A cysteine set in a β-strand, with an isoleucine and a tyrosine nearby, marks the centre of this site on a DUF3244 domain-containing protein from Chitinophagaceae. The binder is an antibody Fv. All structures and binding effects described here come from computation, not measurement.

Target: MIPQAMLKITEKVKDDILEIVFSDKQLVTKSYSILCEKGSEIMKGKIAGFTQRTCLYIGELKKGKYQFQMDEHTTTTFEII

Starting design: VH: QVQLVQSGAEVKKPGSSVKVSCKASGGKFRYYTISWVRQAPGQGLEWMGWINIYFDKTNYAQKFQGRVIITADESSNTAYMELNSLKSEDTAVYYCAKHIMTEVFSEEGNWILGMDIWGQGTMVTVSS VL: DIVLTQTPLSLPVSLGDQASISCRSSQSLLADDGDTYLHWYLQKPGQSPKLLIYKASNRYSGVPDRFSGSGSGTDFTLKISRVEAEDLGVYFCSQGVKGPRITFGAGTKLELK

In silico complex, binder last:
Amino acid sequence: MIPQAMLKITEKVKDDILEIVFSDKQLVTKSYSILCEKGSEIMKGKIAGFTQRTCLYIGELKKGKYQFQMDEHTTTTFEII
Amino acid sequence: QVQLVQSGAEVKKPGSSVKVSCKASGGKFRYYTISWVRQAPGQGLEWMGWINIYFDKTNYAQKFQGRVIITADESSNTAYMELNSLKSEDTAVYYCAKHIMTEVFSEEGNWILGMDIWGQGTMVTVSS
Amino acid sequence: DIVLTQTPLSLPVSLGDQASISCRSSQSLLADDGDTYLHWYLQKPGQSPKLLIYKASNRYSGVPDRFSGSGSGTDFTLKISRVEAEDLGVYFCSQGVKGPRITFGAGTKLELK
């Protein structure tokens, strides 16, 4: 049931912010990566435990399609338009 | 360059309220976290609370819970701090300050970085 | 709340001296991300505080390299390698690790002998 962290992200980003929302408040700090369309890791960091809604500033990324990956168990596609 | 400019000095009577403004310029106000910090004459710094503007979420120091209201208005790029039921011990200089922006931020305000831009301060004097 | 204890409360110096200011935390300031959320400010007379050091050891933009921060866990130090007249004032440490609440140390006044 681990992939069932049930996160939702902003699917089409028009501003500088990727918003990440979990269905339940997470209890531990988790690592994330953003991969470009070619699969290369271009951004990484951590999301603090005891959070439900977290924002990532991604304003320096170019328009295009990306993957958001968390702890290698959850991968979600988003697009910067 | 980011600047924070505060409203002018105020003289108040005990039992009244004060609302201090903090106008931001030169940056992206929507993404700021703004703290309010006060300093009584000859004393140290006392954190009162912060607002994360994007989330419209506030957190207050326990001492001020129930007496302080921190708000922001994105249309005017202005944050506000209102302190109610004033007492003589509330006489202080009140500062607003912007925290260093992090790439990751949340409603809970975990891992708050330092305050890199400060307003000039607003003297509030409470006397009978 | 996390208590920060600064020592000394007053530090008399001559210009050109090395100065060292201590900040001790009641709890570890190491966050789960591996960073330490301890910050240093200088308040000169009649001025707003100014950020010197963030995350224990990172100099803020424009801060001279004679300022350095060090320490981990609960014990932190700010050093000034050669004190100049513009360095006089009150130094505060502050923390923002875990939870929403920020606290300050009581301050250390750096003043001429």

Numbering is sequential along each chain. Binder residues carry HC (heavy chain) or LC (light chain), and unprefixed residues belong to the target. At the outset, CDR-H3 forms backbone hydrogen bonds with C55 and Y57, CDR-H2 rests against C55, and CDR-H1 makes salt bridges with D15 and D16.

The first candidate is HC F105→W/E108→D. The phenylalanine lies against I17 and C55, and the glutamate against T51. The pair is predicted to improve binding and is kept. The tryptophan retains the backbone bond to C55 and also reaches Y57, while the aspartate hydrogen-bonds to T51. Either could account for the gain.

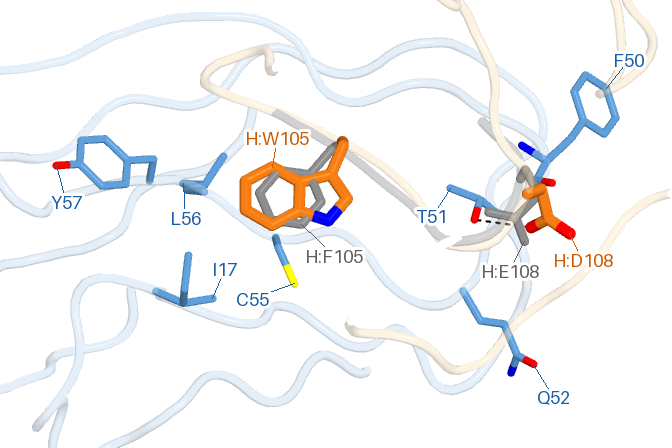
HC F105→W/E108→D, with old side chains in gray, new ones in orange and target residues, including I17, T51, C55 and Y57, in blue. Dashes in these pictures mark polar contacts in a single prediction; only those that persist from model to model count as bonds in the text.

HC Y31→F removes the hydroxyl from a CDR-H1 ring that touches I17. Computed binding is essentially unchanged, and the mutation is not adopted. The phenylalanine contacts I17 and Y57, and the hydroxyl appears dispensable.

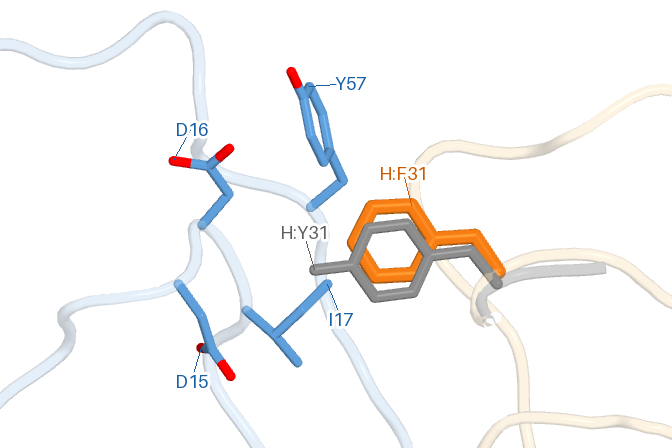
HC Y31→F beside D15, D16, I17 and Y57.

HC Y54→R/LC D33→N replaces a CDR-H2 tyrosine that covers I17 and C55 and hydrogen-bonds to E19, along with an aspartate that grazes K46. This candidate is predicted to impair binding. The arginine pairs with E19 but gives up the packing and approaches the like-charged R53, and HC R30 loses its salt bridge to D15. These changes may explain the decline, although the asparagine, still grazing K46, could contribute.

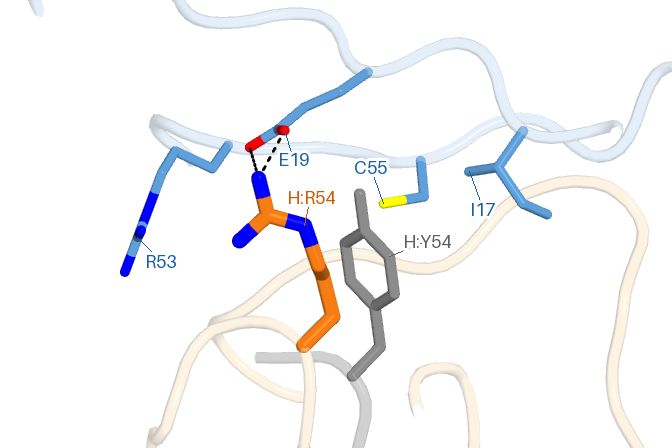
HC Y54→R among I17, E19, R53 and C55.

HC Y31→A cuts the ring lying on I17 back to a methyl group. Computed binding goes up, making this the best design so far. The alanine only brushes I17, and HC M101 regains a contact with Y57 that was lost in the first candidate. Since tyrosine and phenylalanine perform alike, a ring here may crowd the interface.

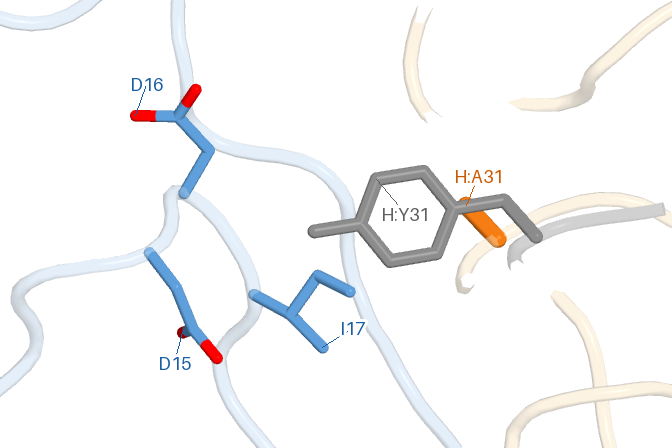
HC Y31→A near D15, D16 and I17.

On this background, HC Y54→R alone replaces the tyrosine contacting I17, E19 and C55. It is predicted to be damaging. The arginine forms salt bridges with D15 and E19 and still touches I17, but leaves C55. Charge pairing seems a poor substitute for the fit of the tyrosine.

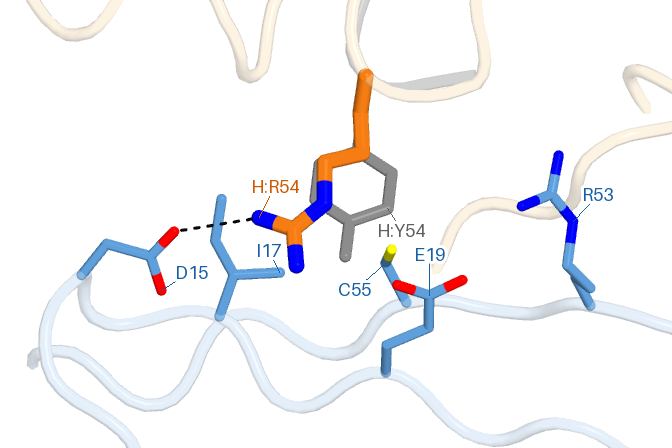
HC Y54→R with D15, I17, E19, R53 and C55.

HC W105→Y/D108→Y alters the tryptophan spanning I17, C55 and Y57, and the aspartate that bonds to T51 and, in this model, pairs with K25. Computed binding goes down sharply. HC Y108 finds F50, but HC Y105 makes only glancing contact, and the backbone bonds to C55 and Y57 disappear. Together the mutations probably unseat the loop from the strand.

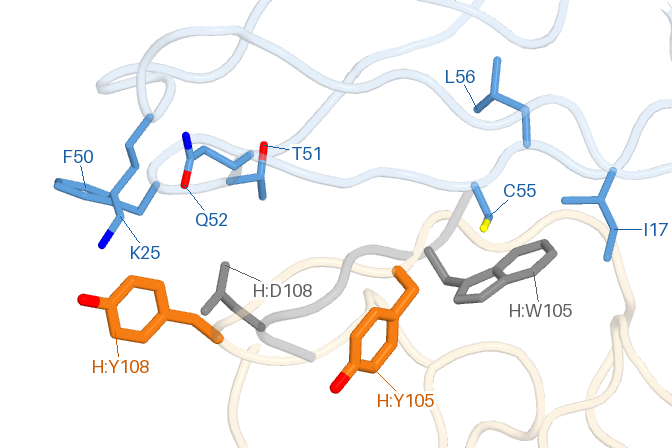
HC W105→Y/D108→Y with I17, K25, F50, T51 and C55.

HC Y54→L/E103→T changes the tyrosine bonded to E19 and a CDR-H3 glutamate that touches M43 and pairs with the Y57 backbone. The combination is predicted to impair binding severely. Leucine preserves packing against I17 and C55 but cannot hydrogen-bond to E19, while threonine keeps the backbone bond and loses M43. The cost cannot be divided between them.

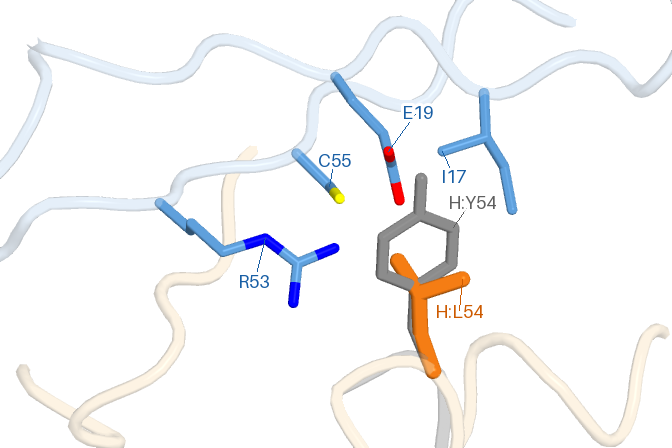
HC Y54→L facing I17, E19, R53 and C55.

HC F55→L/E103→K varies the same glutamate together with a phenylalanine lying across R53, T54 and C55. It is predicted to be tolerated, with no gain, and is set aside. The leucine stays on R53 and C55 and bonds to R53 through its backbone. The lysine keeps the Y57 backbone bond and trades M43 for a salt bridge with E60, suggesting that a negative charge is not required here.

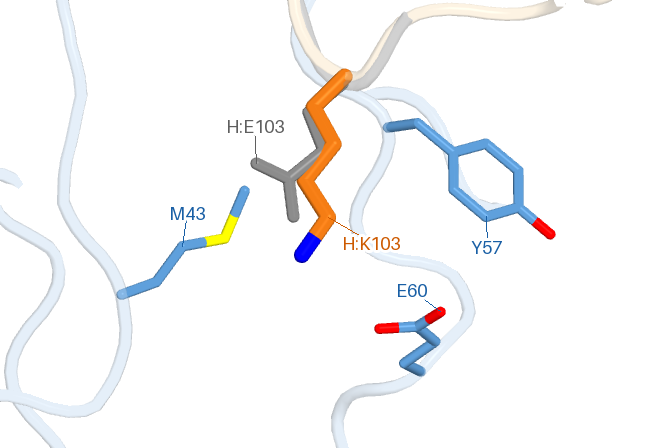
HC E103→K near M43, Y57 and E60.

HC N110→F puts a ring in place of a CDR-H3 asparagine resting on A48. Computed binding holds level, so the asparagine stays. The phenylalanine reaches F50 as well as A48, but extra contact with this target loop apparently adds little.

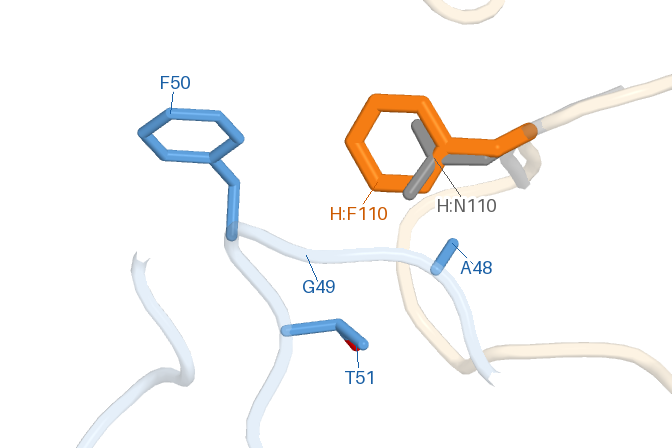
HC N110→F alongside A48, G49, F50 and T51.

HC Y54→F/E107→P removes the hydroxyl that bonds to E19 and replaces a glutamate whose backbone pairs with that of R53. The candidate is predicted to be highly damaging. Both positions keep their packing, but both hydrogen bonds vanish, in keeping with phenylalanine's missing hydroxyl and proline's missing amide hydrogen. Either loss, or the rigidity of proline, could be responsible.

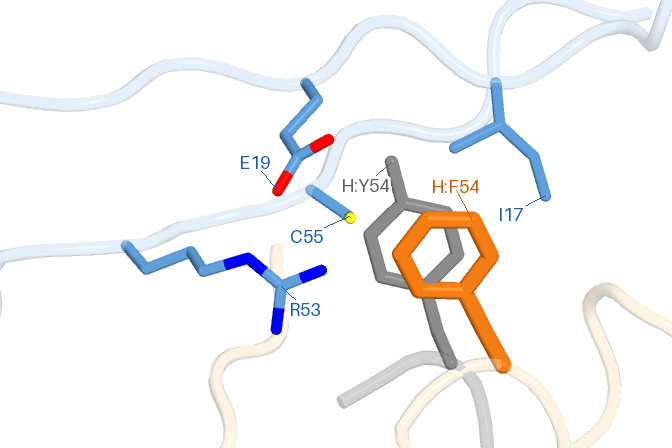
HC Y54→F beside I17, E19, R53 and C55.

HC W105→F reverts only the tryptophan that covers I17, C55 and Y57. Computed binding goes down. The smaller ring keeps I17, C55 and the backbone bond but falls short of Y57, which suggests that the reach of the indole is what makes it useful.

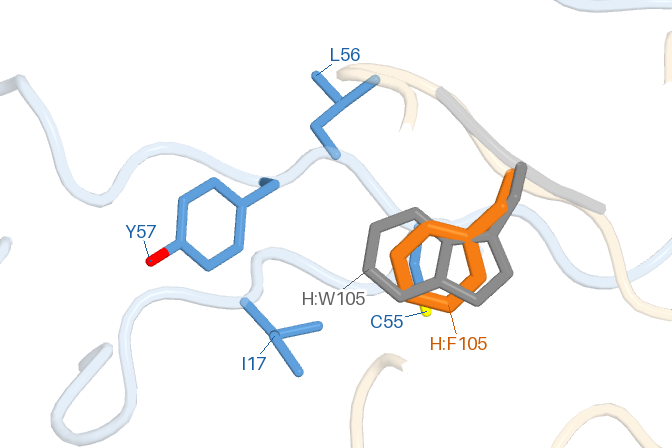
HC W105→F against I17, C55, L56 and Y57.

HC K28→S/Y54→K exchanges a CDR-H1 lysine salt-bridged to D16 and the tyrosine on I17, E19 and C55. It is predicted to impair binding greatly. The serine hydrogen-bonds to D16, and the new lysine pairs with E19 while touching I17 and C55. Much of the local contact thus survives, and although CDR-H3 loses a bond to T51 and a contact with A48, the size of the drop is not readily explained.

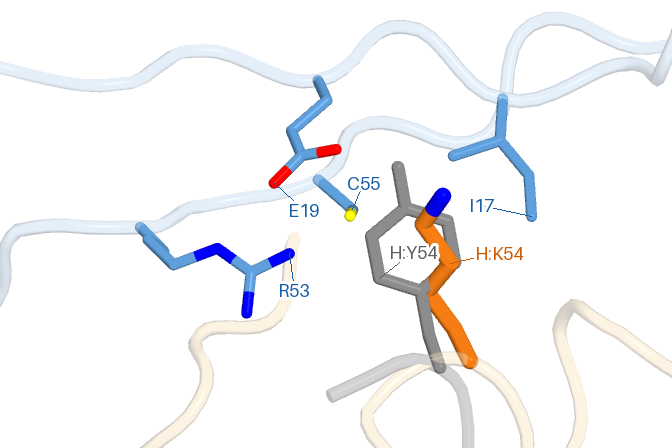
HC Y54→K among I17, E19, R53 and C55.

HC E107→D shortens the glutamate that lies against R53. The mutation is predicted to be neutral and is not carried forward. Backbone pairing with R53 persists, as it did not with proline, and new hydrogen bonds to the Q52 and R53 backbone may be offset by the loss of the bond between HC D108 and T51.

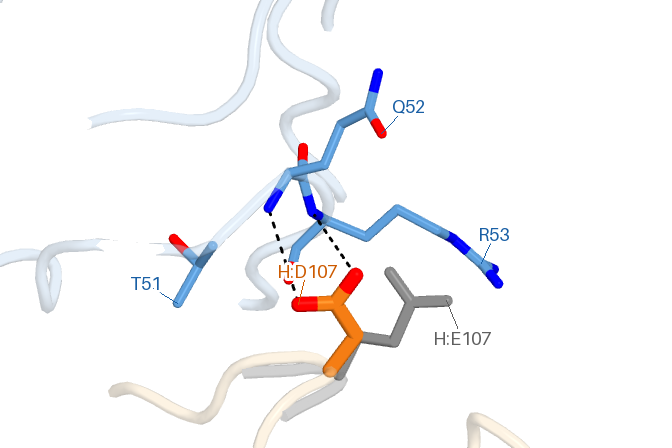
HC E107→D next to T51, Q52 and R53.

HC V104→D/LC D32→E changes a valine nestled against Y32 and L56 and an aspartate that skims T29. Computed binding goes down, even though HC D104 hydrogen-bonds to Y32 and LC E32 to T29. Placing a charge in the valine's nonpolar surroundings is a plausible cause, but neither mutation is tested alone.

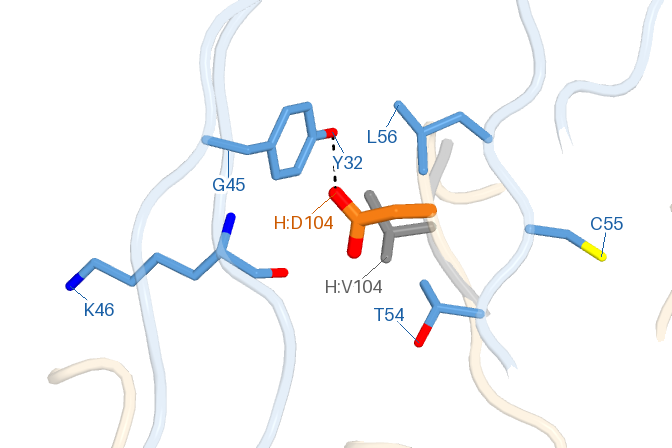
HC V104→D with Y32, K46, T54 and L56.

HC W105→F/LC P100→G combines reversion of the tryptophan on I17, C55 and Y57 with removal of a CDR-L3 proline that has no lasting target contact. This is predicted to be damaging. The phenylalanine now contacts only C55. The result agrees with the single reversion and gives no sign that glycine compensates.

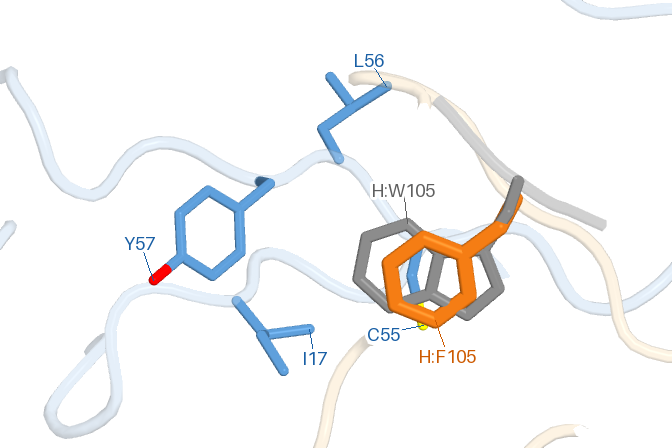
HC W105→F near I17, C55, L56 and Y57.

HC K28→F/S106→D replaces the lysine paired with D16 and a CDR-H3 serine touching T51. The pair is predicted to be advantageous and joins the best design so far. The phenylalanine exchanges the salt bridge for packing against I17 and Y57, the aspartate contacts T51 and T54, and HC E107 gains a bond to the R53 backbone. Fuller coverage of the hydrophobic patch and a better-seated loop are both possible causes.

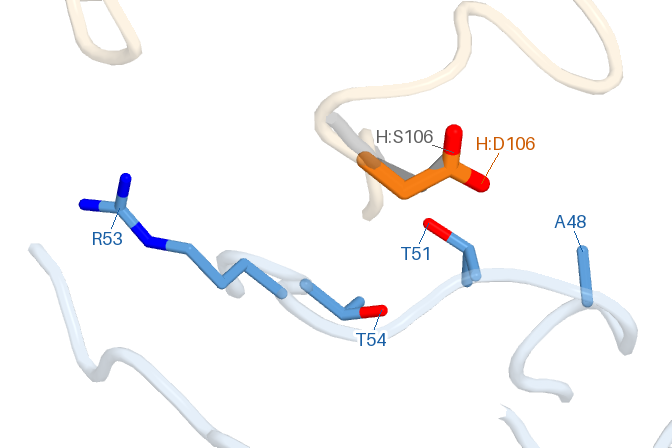
HC S106→D beside A48, T51, R53 and T54.

HC D106→E lengthens that aspartate, which sits against T51 and T54, by one methylene. Computed binding goes down steeply. The glutamate keeps both neighbours and adds a hydrogen bond to T51, so the contacts do not explain the loss. The space may suit only short side chains such as serine and aspartate.

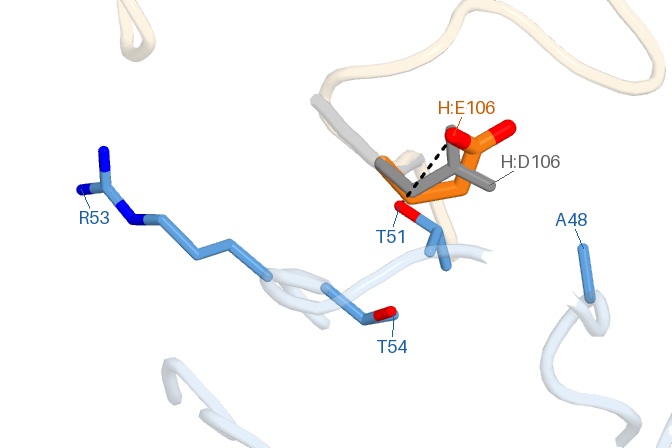
HC D106→E beside A48, T51, R53 and T54.

The best design overall carries HC K28→F/Y31→A/F105→W/S106→D/E108→D, with the LC unchanged. Its predicted binding is far better than that of the starting design, and its interface is modelled with confidence.

Final design: VH: QVQLVQSGAEVKKPGSSVKVSCKASGGFFRAYTISWVRQAPGQGLEWMGWINIYFDKTNYAQKFQGRVIITADESSNTAYMELNSLKSEDTAVYYCAKHIMTEVWDEDGNWILGMDIWGQGTMVTVSS VL: DIVLTQTPLSLPVSLGDQASISCRSSQSLLADDGDTYLHWYLQKPGQSPKLLIYKASNRYSGVPDRFSGSGSGTDFTLKISRVEAEDLGVYFCSQGVKGPRITFGAGTKLELK

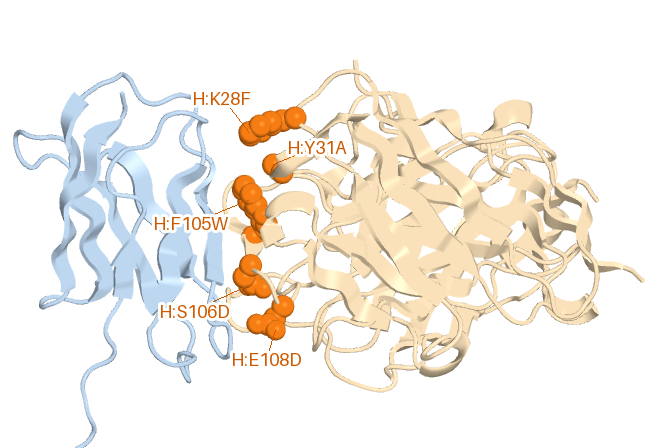
The final complex, with the target in pale blue, the binder in pale orange and side chains that differ from the start as orange spheres.

The predictions favor a binder whose CDR-H3 runs along the target strand, with HC positions 103, 105 and 107 forming backbone bonds to Y57, C55 and R53, respectively. The hydrophobic patch of I17, C55 and Y57 is best served by tryptophan at HC 105, while tyrosine at HC 54 combines packing with a hydrogen bond to E19. Alanine is preferred to a ring at HC 31. Phenylalanine at HC 28 and aspartates at HC 106 and 108 are also favored, though each entered as part of a pair, and a nonpolar residue at HC 104 appears to suit Y32 and L56. HC R30 on D15 and HC W111 on T29 and K46 to A48 extend the interface but are never varied, whereas HC 55, 103 and 110 allow some substitution.

The predictions argue against shrinking the tryptophan at HC 105, exchanging the tyrosine at HC 54 for a positive charge, or lengthening the aspartate at HC 106. On the less direct evidence of paired mutations, they also discourage other replacements at HC 54, proline at HC 107 and an acid at HC 104. An added salt bridge or hydrogen bond does not by itself ensure better computed binding at this site.